The target is a glyoxalase/fosfomycin resistance/dioxygenase domain-containing protein from Paenibacillus.

Target sequence: MVDAGTMGYDQEKQDELSMSQSQSTCSSRGGLILKISSQVYVKGSLDAVDRYCRAFGLEKVLEIKNEAGNEYMHCELVRNGQLFMAVSEAPKDCDTSPKTSWQTMAFNVYDMGSEEAVRQAFDILQEGGTVIDPPGPCDWNAYCSNVIDRFGVFWWIAI

Starting minibinder sequence: SRNRRRFDRAIRRVLREMGKQSPEVEKLLQELPFTDPEEAVEGVISRLQESGDESEEIAARLRAVLRSIAWYFR

Folding the sequences together gives this model.
């Protein structure tokens, strides 16, 4: 029986959103393949997890908080039983500024299913962030948005 | 030290939470001596790496969580 973690790897959105080479889905269950998963380090990880769960309909499946209960040392988020991302509190000396963190990386989330889903995610992500492209038609997609959230994470979200 | 003790407690919590989600991890935790958290983690990872591709995925996930914990306490 395939466990939920293995099924999540077969449909990892990171692999679909990354600029990496395409990978065989047939071999991901039993072969030796190169894999990637996404994890963000942010300041304000409880707030980040709450926002991402609301923006993308995610569930928390592994929650390792600090002893004070006010930061995630690690939190795994899934969608439909498949690993979507992990969130951890950034070390104190890490630069997570929204002005600089977005410059080299982005997450591309597509197949949101509807314009309303894109707008609802945008509304959550843009709070305290920077809007690059508000929801609307875009060059290579019928409906998308680009936003840097309050944690410095750069999102492209699309139908 | 306080950070060592906090790290050790975090590792125990990770193993407990992973055991709740994975019958394989739970079984390993019941079979292995569990007196030192770092030894427990190493034993669990070693056994998972010997058990095939699906168990290796669980080991990789556990290593990623432990990395997150290590960064938190750096």
């Amino acid at each position: 029986m395939v466990d939920a973690g293995t099924m999540g790897y077969d449909q990892e959105k990171q692999d679909e959103l990354s600029m990496s080479q395409s990978q065989s889905t047939c071999s991901s269950r039993g072969g030796l393949i190169l894999k990637i998963s996404s994890q963000v380090y942010v300041k304000g990880s409880l707030d980040a997890v709450d926002r991402y769960c609301r923006a993308f309909g995610l569930e928390k499946v592994l929650e390792i908080k600090n002893e004070a209960g006010n930061e995630y040392m690690h939190c795994e988020l899934v969608r439909n039983g498949q690993l979507f991302m992990a969130v951890s509190e950034a070390p104190k000396d890490c630069d997570t500024s929204p002005k600089t963190s977005w410059q080299t990386m982005a997450f591309n989330v597509y197949d949101m299913g509807s314009e309303e889903a894109v707008r609802q995610a945008f509304d959550i992500l843009q709070e305290g962030g920077t809007v690059i492209d508000p929801p609307g038609p875009c060059d290579w997609n019928a409906y998308c948005s680009n936003v840097i959230d309050r944690f410095g994470v750069f999102w492209w979200i699309a139908i | 030290s306080r950070n060592r003790r906090r790290f050790d407690r975090a590792i125990r919590r990770v193993l407990r939470e992973m055991g709740k989600q994975s019958p394989e991890v739970e079984k390993l935790l019941q079979e292995l001596p569990f007196t030192d958290p770092e030894e427990a983690v190493e034993g669990v990872i070693s056994r998972l790496q010997e058990s095939g591709d699906e168990s290796e995925e669980i080991a990789a996930r556990l290593r990623a969580v432990l990395r997150s914990i290590a960064w938190y306490f750096r």

All structures and binding outcomes described here are computational predictions, and none comes from an assay.

With R9->A/S68->A in place, the binder is predicted to match the starting design. In binder helix 1, A9 gives up a salt bridge to target E67, which binder R6 takes over. In helix 4, A68 still rests against target H74 but cannot hydrogen-bond to it or to target Q39 and S88. These polar contacts seem dispensable or replaceable, and the starting design remains the current lead.

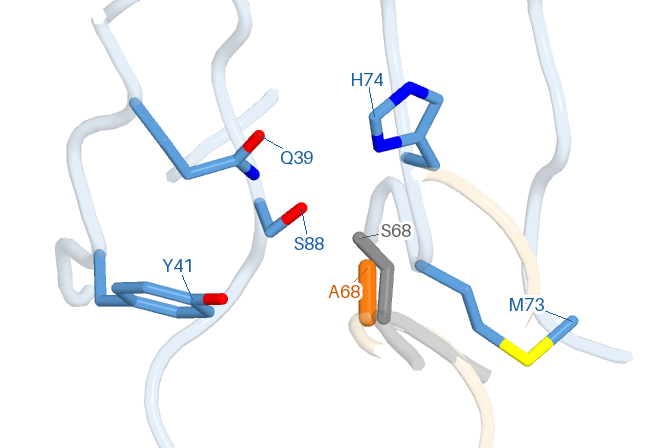
S68->A near target Q39, H74 and S88, with the old side chain gray, the new one orange and target residues blue. In every panel, a dashed line is a polar contact in that particular model; the description keeps to bonds found in a majority of the models.

R61->H/S68->Y may weaken predicted binding relative to the current lead, and it yields no reliable pose. Histidine is a short, mostly uncharged substitute for the helix 4 arginine that pairs with target E76, while tyrosine may crowd the space serine occupies beside target H74. Either could be responsible, and neither is kept.

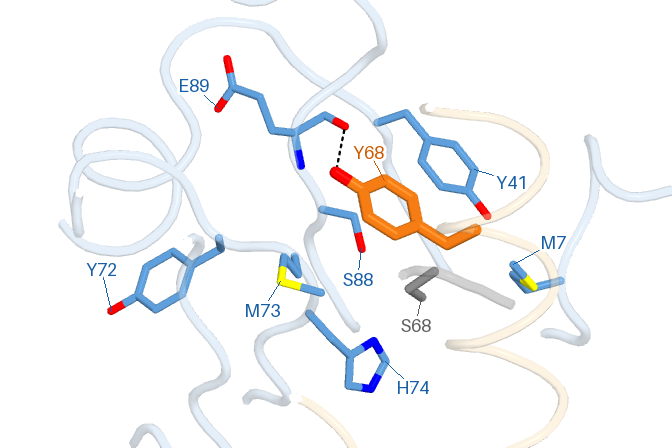
S68->Y among target Y41, M73, H74 and S88.

Given E50->Q/V65->A, predicted binding rises. Position 50, in helix 3, has no lasting contact with the target as either residue, and position 65, in helix 4, touches target H74 both before and after. The contacts therefore leave the gain unexplained, although alanine suits a helix better than valine does. Both mutations enter the current lead.

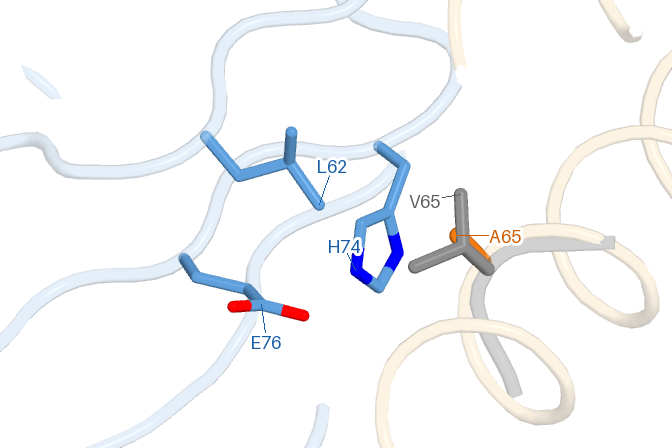
V65->A near target L62, H74 and E76.

The M18->L/W71->N design is predicted to bind about as well as the current lead. In helix 1, leucine settles against target L62, which methionine only grazes. Near the end of helix 4, asparagine loses the tryptophan's contact with target P91 but stays against target Y41 and adds a hydrogen bond to it. The gains and losses may cancel, and the lead is unchanged.

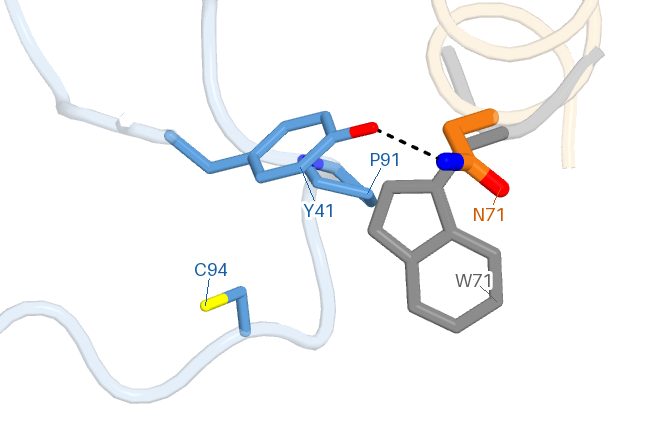
W71->N near target Y41, P91 and C94.

D53->L/Y72->V amounts to a large downgrade in predicted binding. Both lie in helix 4, where D53 only brushes target G30 and leucine makes no stable contact. Y72 hydrogen-bonds to target N66 and E71 and lies against N66, M73 and E89, whereas valine reaches only M73. Binder S68 also loses its hydrogen bonds to target Q39 and S88. The missing ring and hydroxyl are the likelier cause, and the pair is discarded.

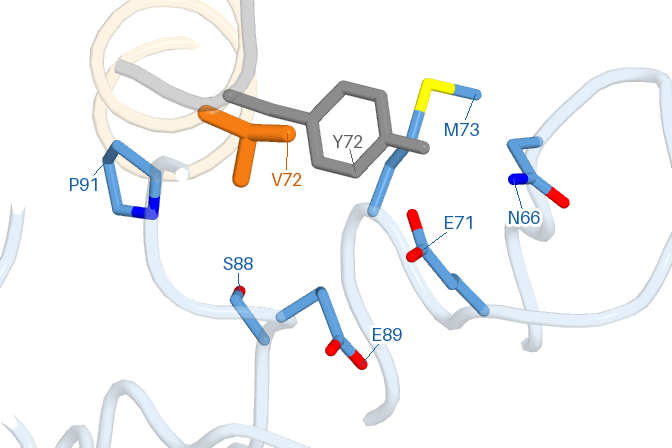
Y72->V near target N66, E71, M73 and E89.

With I69->E/R74->F in place, the binder appears to fall far below the current lead, and no dependable pose is predicted. Glutamate puts a charge where helix 4 meets the hydrophobic target M73. Phenylalanine cannot reproduce the salt bridge to target D93 made by the terminal arginine, which also leans on target P91. Either change could be costly, and both are dropped.

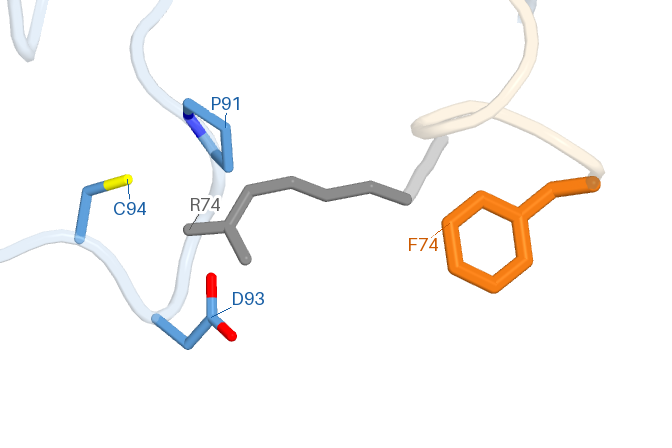
R74->F near target P91, D93 and C94, with the variant laid onto the earlier design's pose.

R61->N/W71->I may make the binder much less potent in prediction than the current lead. The short, neutral N61 loses the salt bridge and only skims target E76 and L83. I71 retains contact with target Y41 and P91, but binder R74 lets go of target P91 and D93. The loss of electrostatic anchors along helix 4 and its tail plausibly explains the decline, and neither mutation is retained.

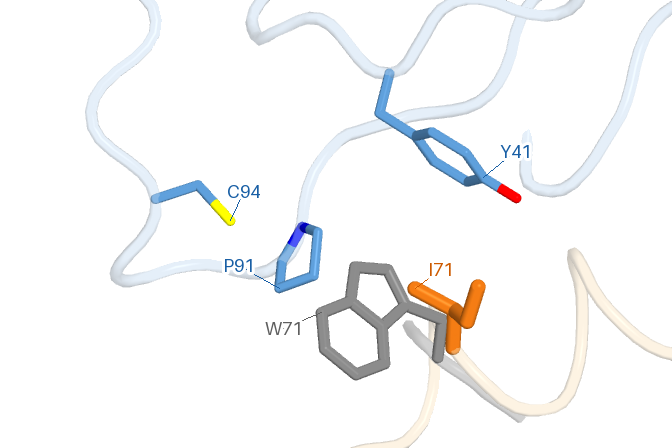
W71->I near target Y41, P91 and C94.

Predicted binding improves with R6->E/W71->N. Asparagine again trades contact with target P91 for a hydrogen bond to Y41. In helix 1, E6 lies against target E67, which arginine scarcely reaches, despite their like charges. The contacts do not clearly explain the gain, but E6 may stabilize the helix by relieving repulsion among its many arginines. Neither mutation is tested alone, and both join the current lead.

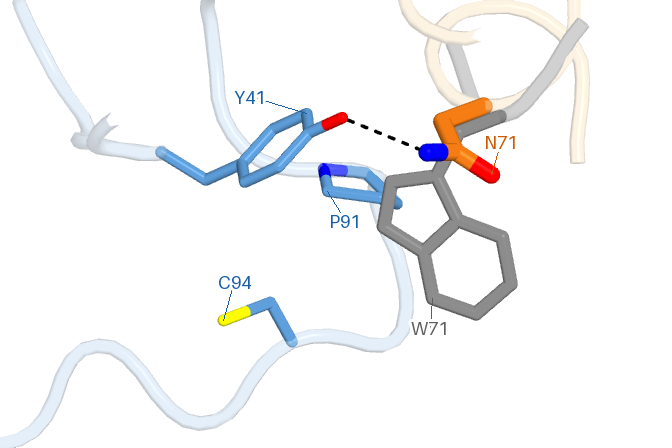
W71->N beside target Y41 and P91.

The A10->E/S68->Y design is predicted to bind far worse than the current lead, and its pose is uncertain. A10 offers a small nonpolar surface from helix 1 to target M73, which glutamate replaces with a longer, charged group. Tyrosine again introduces bulk beside target H74. Both positions may need small residues, and the pair is set aside.

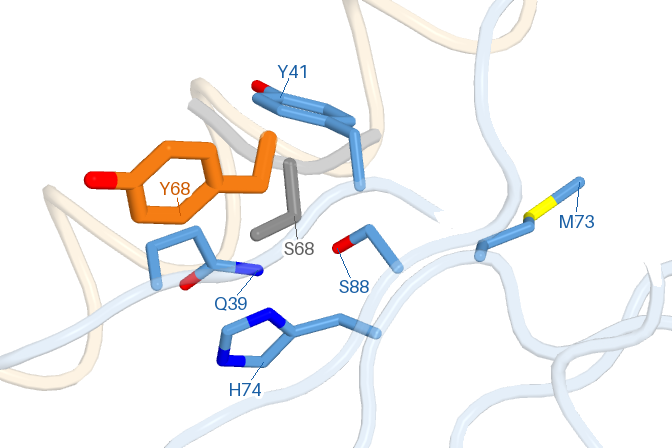
S68->Y near target Q39, Y41, H74 and S88.

R13->E/E56->A is about neutral for predicted binding. In helix 1, E13 rests on target I64 and gives up the arginine's hydrogen bond to the backbone of target K65. Binder R9 leaves target E67 to supply that bond, which may compensate. Position 56, in helix 4, has no persistent target contact in either form, and the current lead stands.

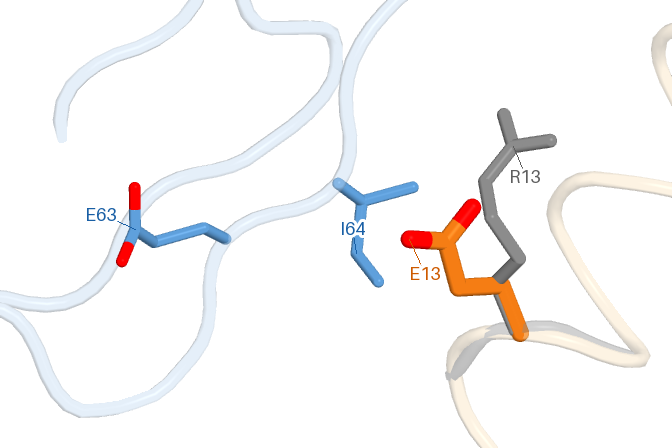
R13->E near target E63 and I64, with the old binder laid onto the new pose.

With E6->W/E56->K in place, the binder is expected to underperform the current lead. Tryptophan keeps the contact with target E67 and removes the like-charge pairing, K56 makes no lasting contact, and binder E57 gains a salt bridge to target K35. These contacts do not account for the decline; the added positive charge on an arginine-rich binder may matter. The mutations are not kept.

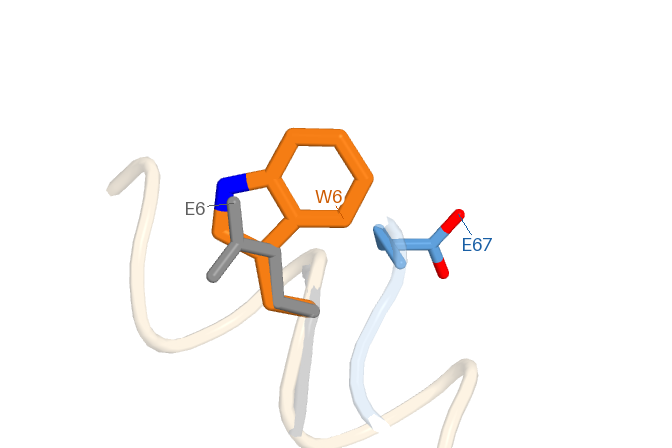
E6->W beside target E67.

E17->F/S68->Y may leave predicted binding far weaker than that of the current lead. In helix 1, F17 covers target V61 and L62, where glutamate only grazes L62 and I64. Y68 presses against target Q39, Y41 and H74 without the serine's hydrogen bonds. The pose shifts, and binder A10, M18 and R61 lose their packing on target M73, L62 and E76, respectively. Every design carrying Y68 fares poorly, which suggests that the ring is too large, although it is never tested alone. The lead is unchanged.

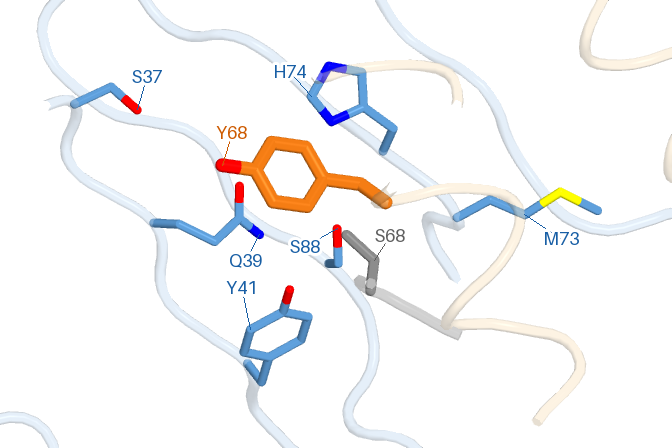
S68->Y near target S37, Q39, Y41, H74 and S88.

Given R9->L/M18->E, predicted binding drops. L9 loses the salt bridge to target E67, although binder R5 forms one as the pose shifts. E18 abandons target L62 and brings its negative charge close to target E76, while binder R61 no longer packs against that residue. Since an earlier design tolerates the loss of R9, position 18 is the stronger suspect. Neither mutation is carried forward.

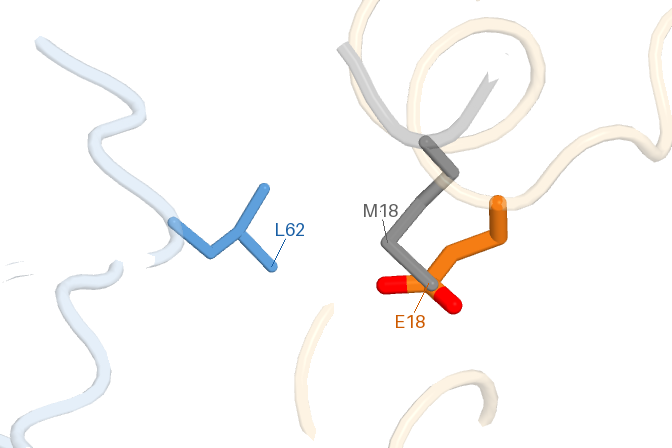
M18->E near target L62.

The R9->K/V14->Y design comes out roughly level with the current lead in predicted binding. Lysine preserves the salt bridge to target E67. From helix 1, Y14 extends beyond the valine's contact with target I64 to reach L62, H74 and E76, hydrogen-bonding to the last. However, binder M18 loses target L62, and binder S68 loses its packing on H74 and its bond to Q39. The ring seems to displace about as much as it adds, and the lead stays.

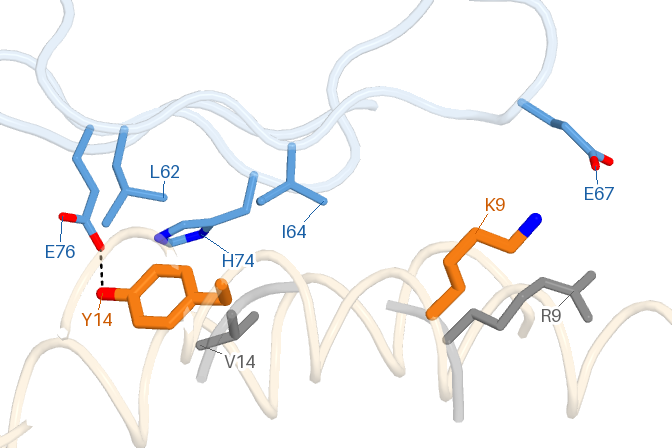
V14->Y and R9->K near target L62, I64, E67, H74 and E76.

R9->K/M18->Y represents a large step down in predicted binding. Here K9 has no stable target contact. Y18 keeps the contact with target L62 and hydrogen-bonds to target E76, but binder R61 loses its packing on E76. Because the preceding design tolerates K9, the tyrosine is the likelier cause, perhaps by intruding on R61. The pair is discarded.

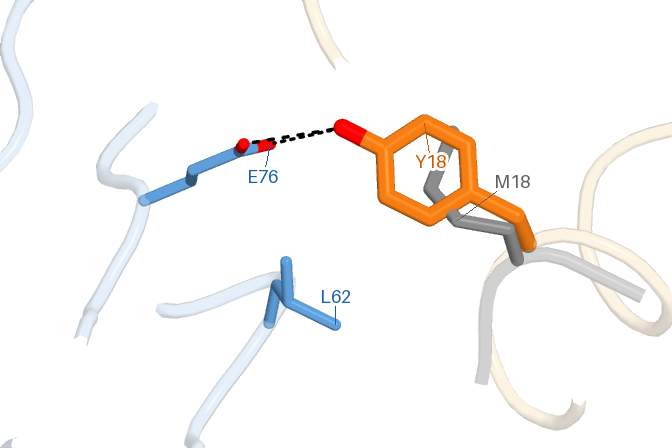
M18->Y near target L62 and E76.

With E17->Q/A64->M in place, the binder is predicted to outbind the current lead. The neutral Q17 lies against target L62 and hydrogen-bonds to the backbone of target E63, using an amide donor that glutamate lacks. In helix 4, M64 reaches target H74, E76 and A86, where alanine hardly meets H74, so its flexible chain probably fills unused space. Binder E57 also pairs with target K35. Either mutation may contribute, and both pass into the current lead.

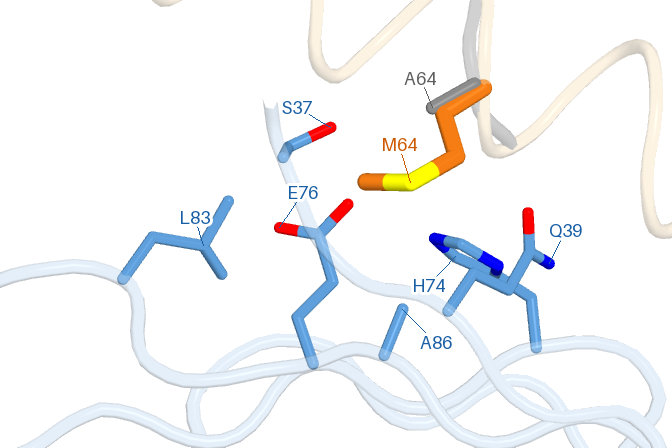
A64->M near target H74, E76, L83 and A86.

R9->W/M18->G may render the binder far less potent than the current lead, by prediction. W9 gives up the salt bridge to target E67 and only brushes target I64 and K65. Glycine removes the side chain that covers target L62 and tends to destabilize helices. The pose shifts, and binder R13, Q17 and Q21 all lose their hydrogen bonds to the target backbone. Helix 1 seems to have slipped from its seat, and neither mutation is kept.

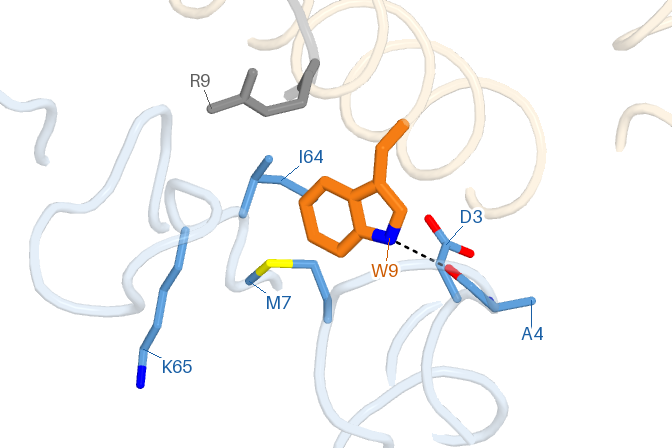
R9->W near target I64 and K65, with the old binder laid onto the new pose.

The best design overall carries R6->E/E17->Q/E50->Q/A64->M/V65->A/W71->N. It is predicted to bind far better than the starting design, and its interface is modelled with confidence.

Final sequence: SRNRREFDRAIRRVLRQMGKQSPEVEKLLQELPFTDPEEAVEGVISRLQQSGDESEEIAARLRMALRSIANYFR

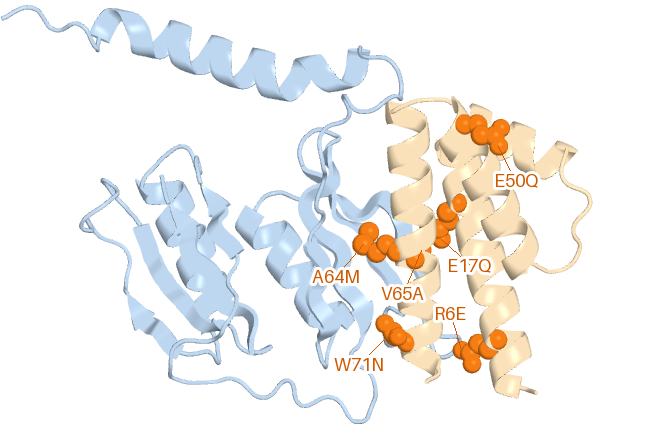
The final complex, with the target pale blue, the binder pale orange and the side chains that differ from the start as orange spheres.

The predictions favor a binder that lays helices 1 and 4 across the target's strands, with the caveat that mutations come in pairs and individual roles are inferred. On helix 1, they favor a medium-sized hydrophobic residue, methionine or leucine, at position 18 against target L62. Binder A10 and V14 add nonpolar contact with target M73 and I64, while R13, Q17 and Q21 hydrogen-bond to the backbone of target K65, E63 and V61. Glutamate is favored at position 6, and the contacts of R9 and R13 appear replaceable.

On helix 4 and its tail, the predictions favor arginines at 61 and 74 opposite target E76 and D93, a flexible hydrophobic residue at 64, and small residues at 65 and 68 beside target H74. They also favor hydrophobic I69 on target M73, asparagine at 71 for target Y41, and tyrosine at 72 to combine packing with hydrogen bonds to target N66 and E71. The changes to avoid are bulk at 68, acidic residues at 10, 18 or 69, glycine or tyrosine at 18, and loss of R61, Y72 or R74.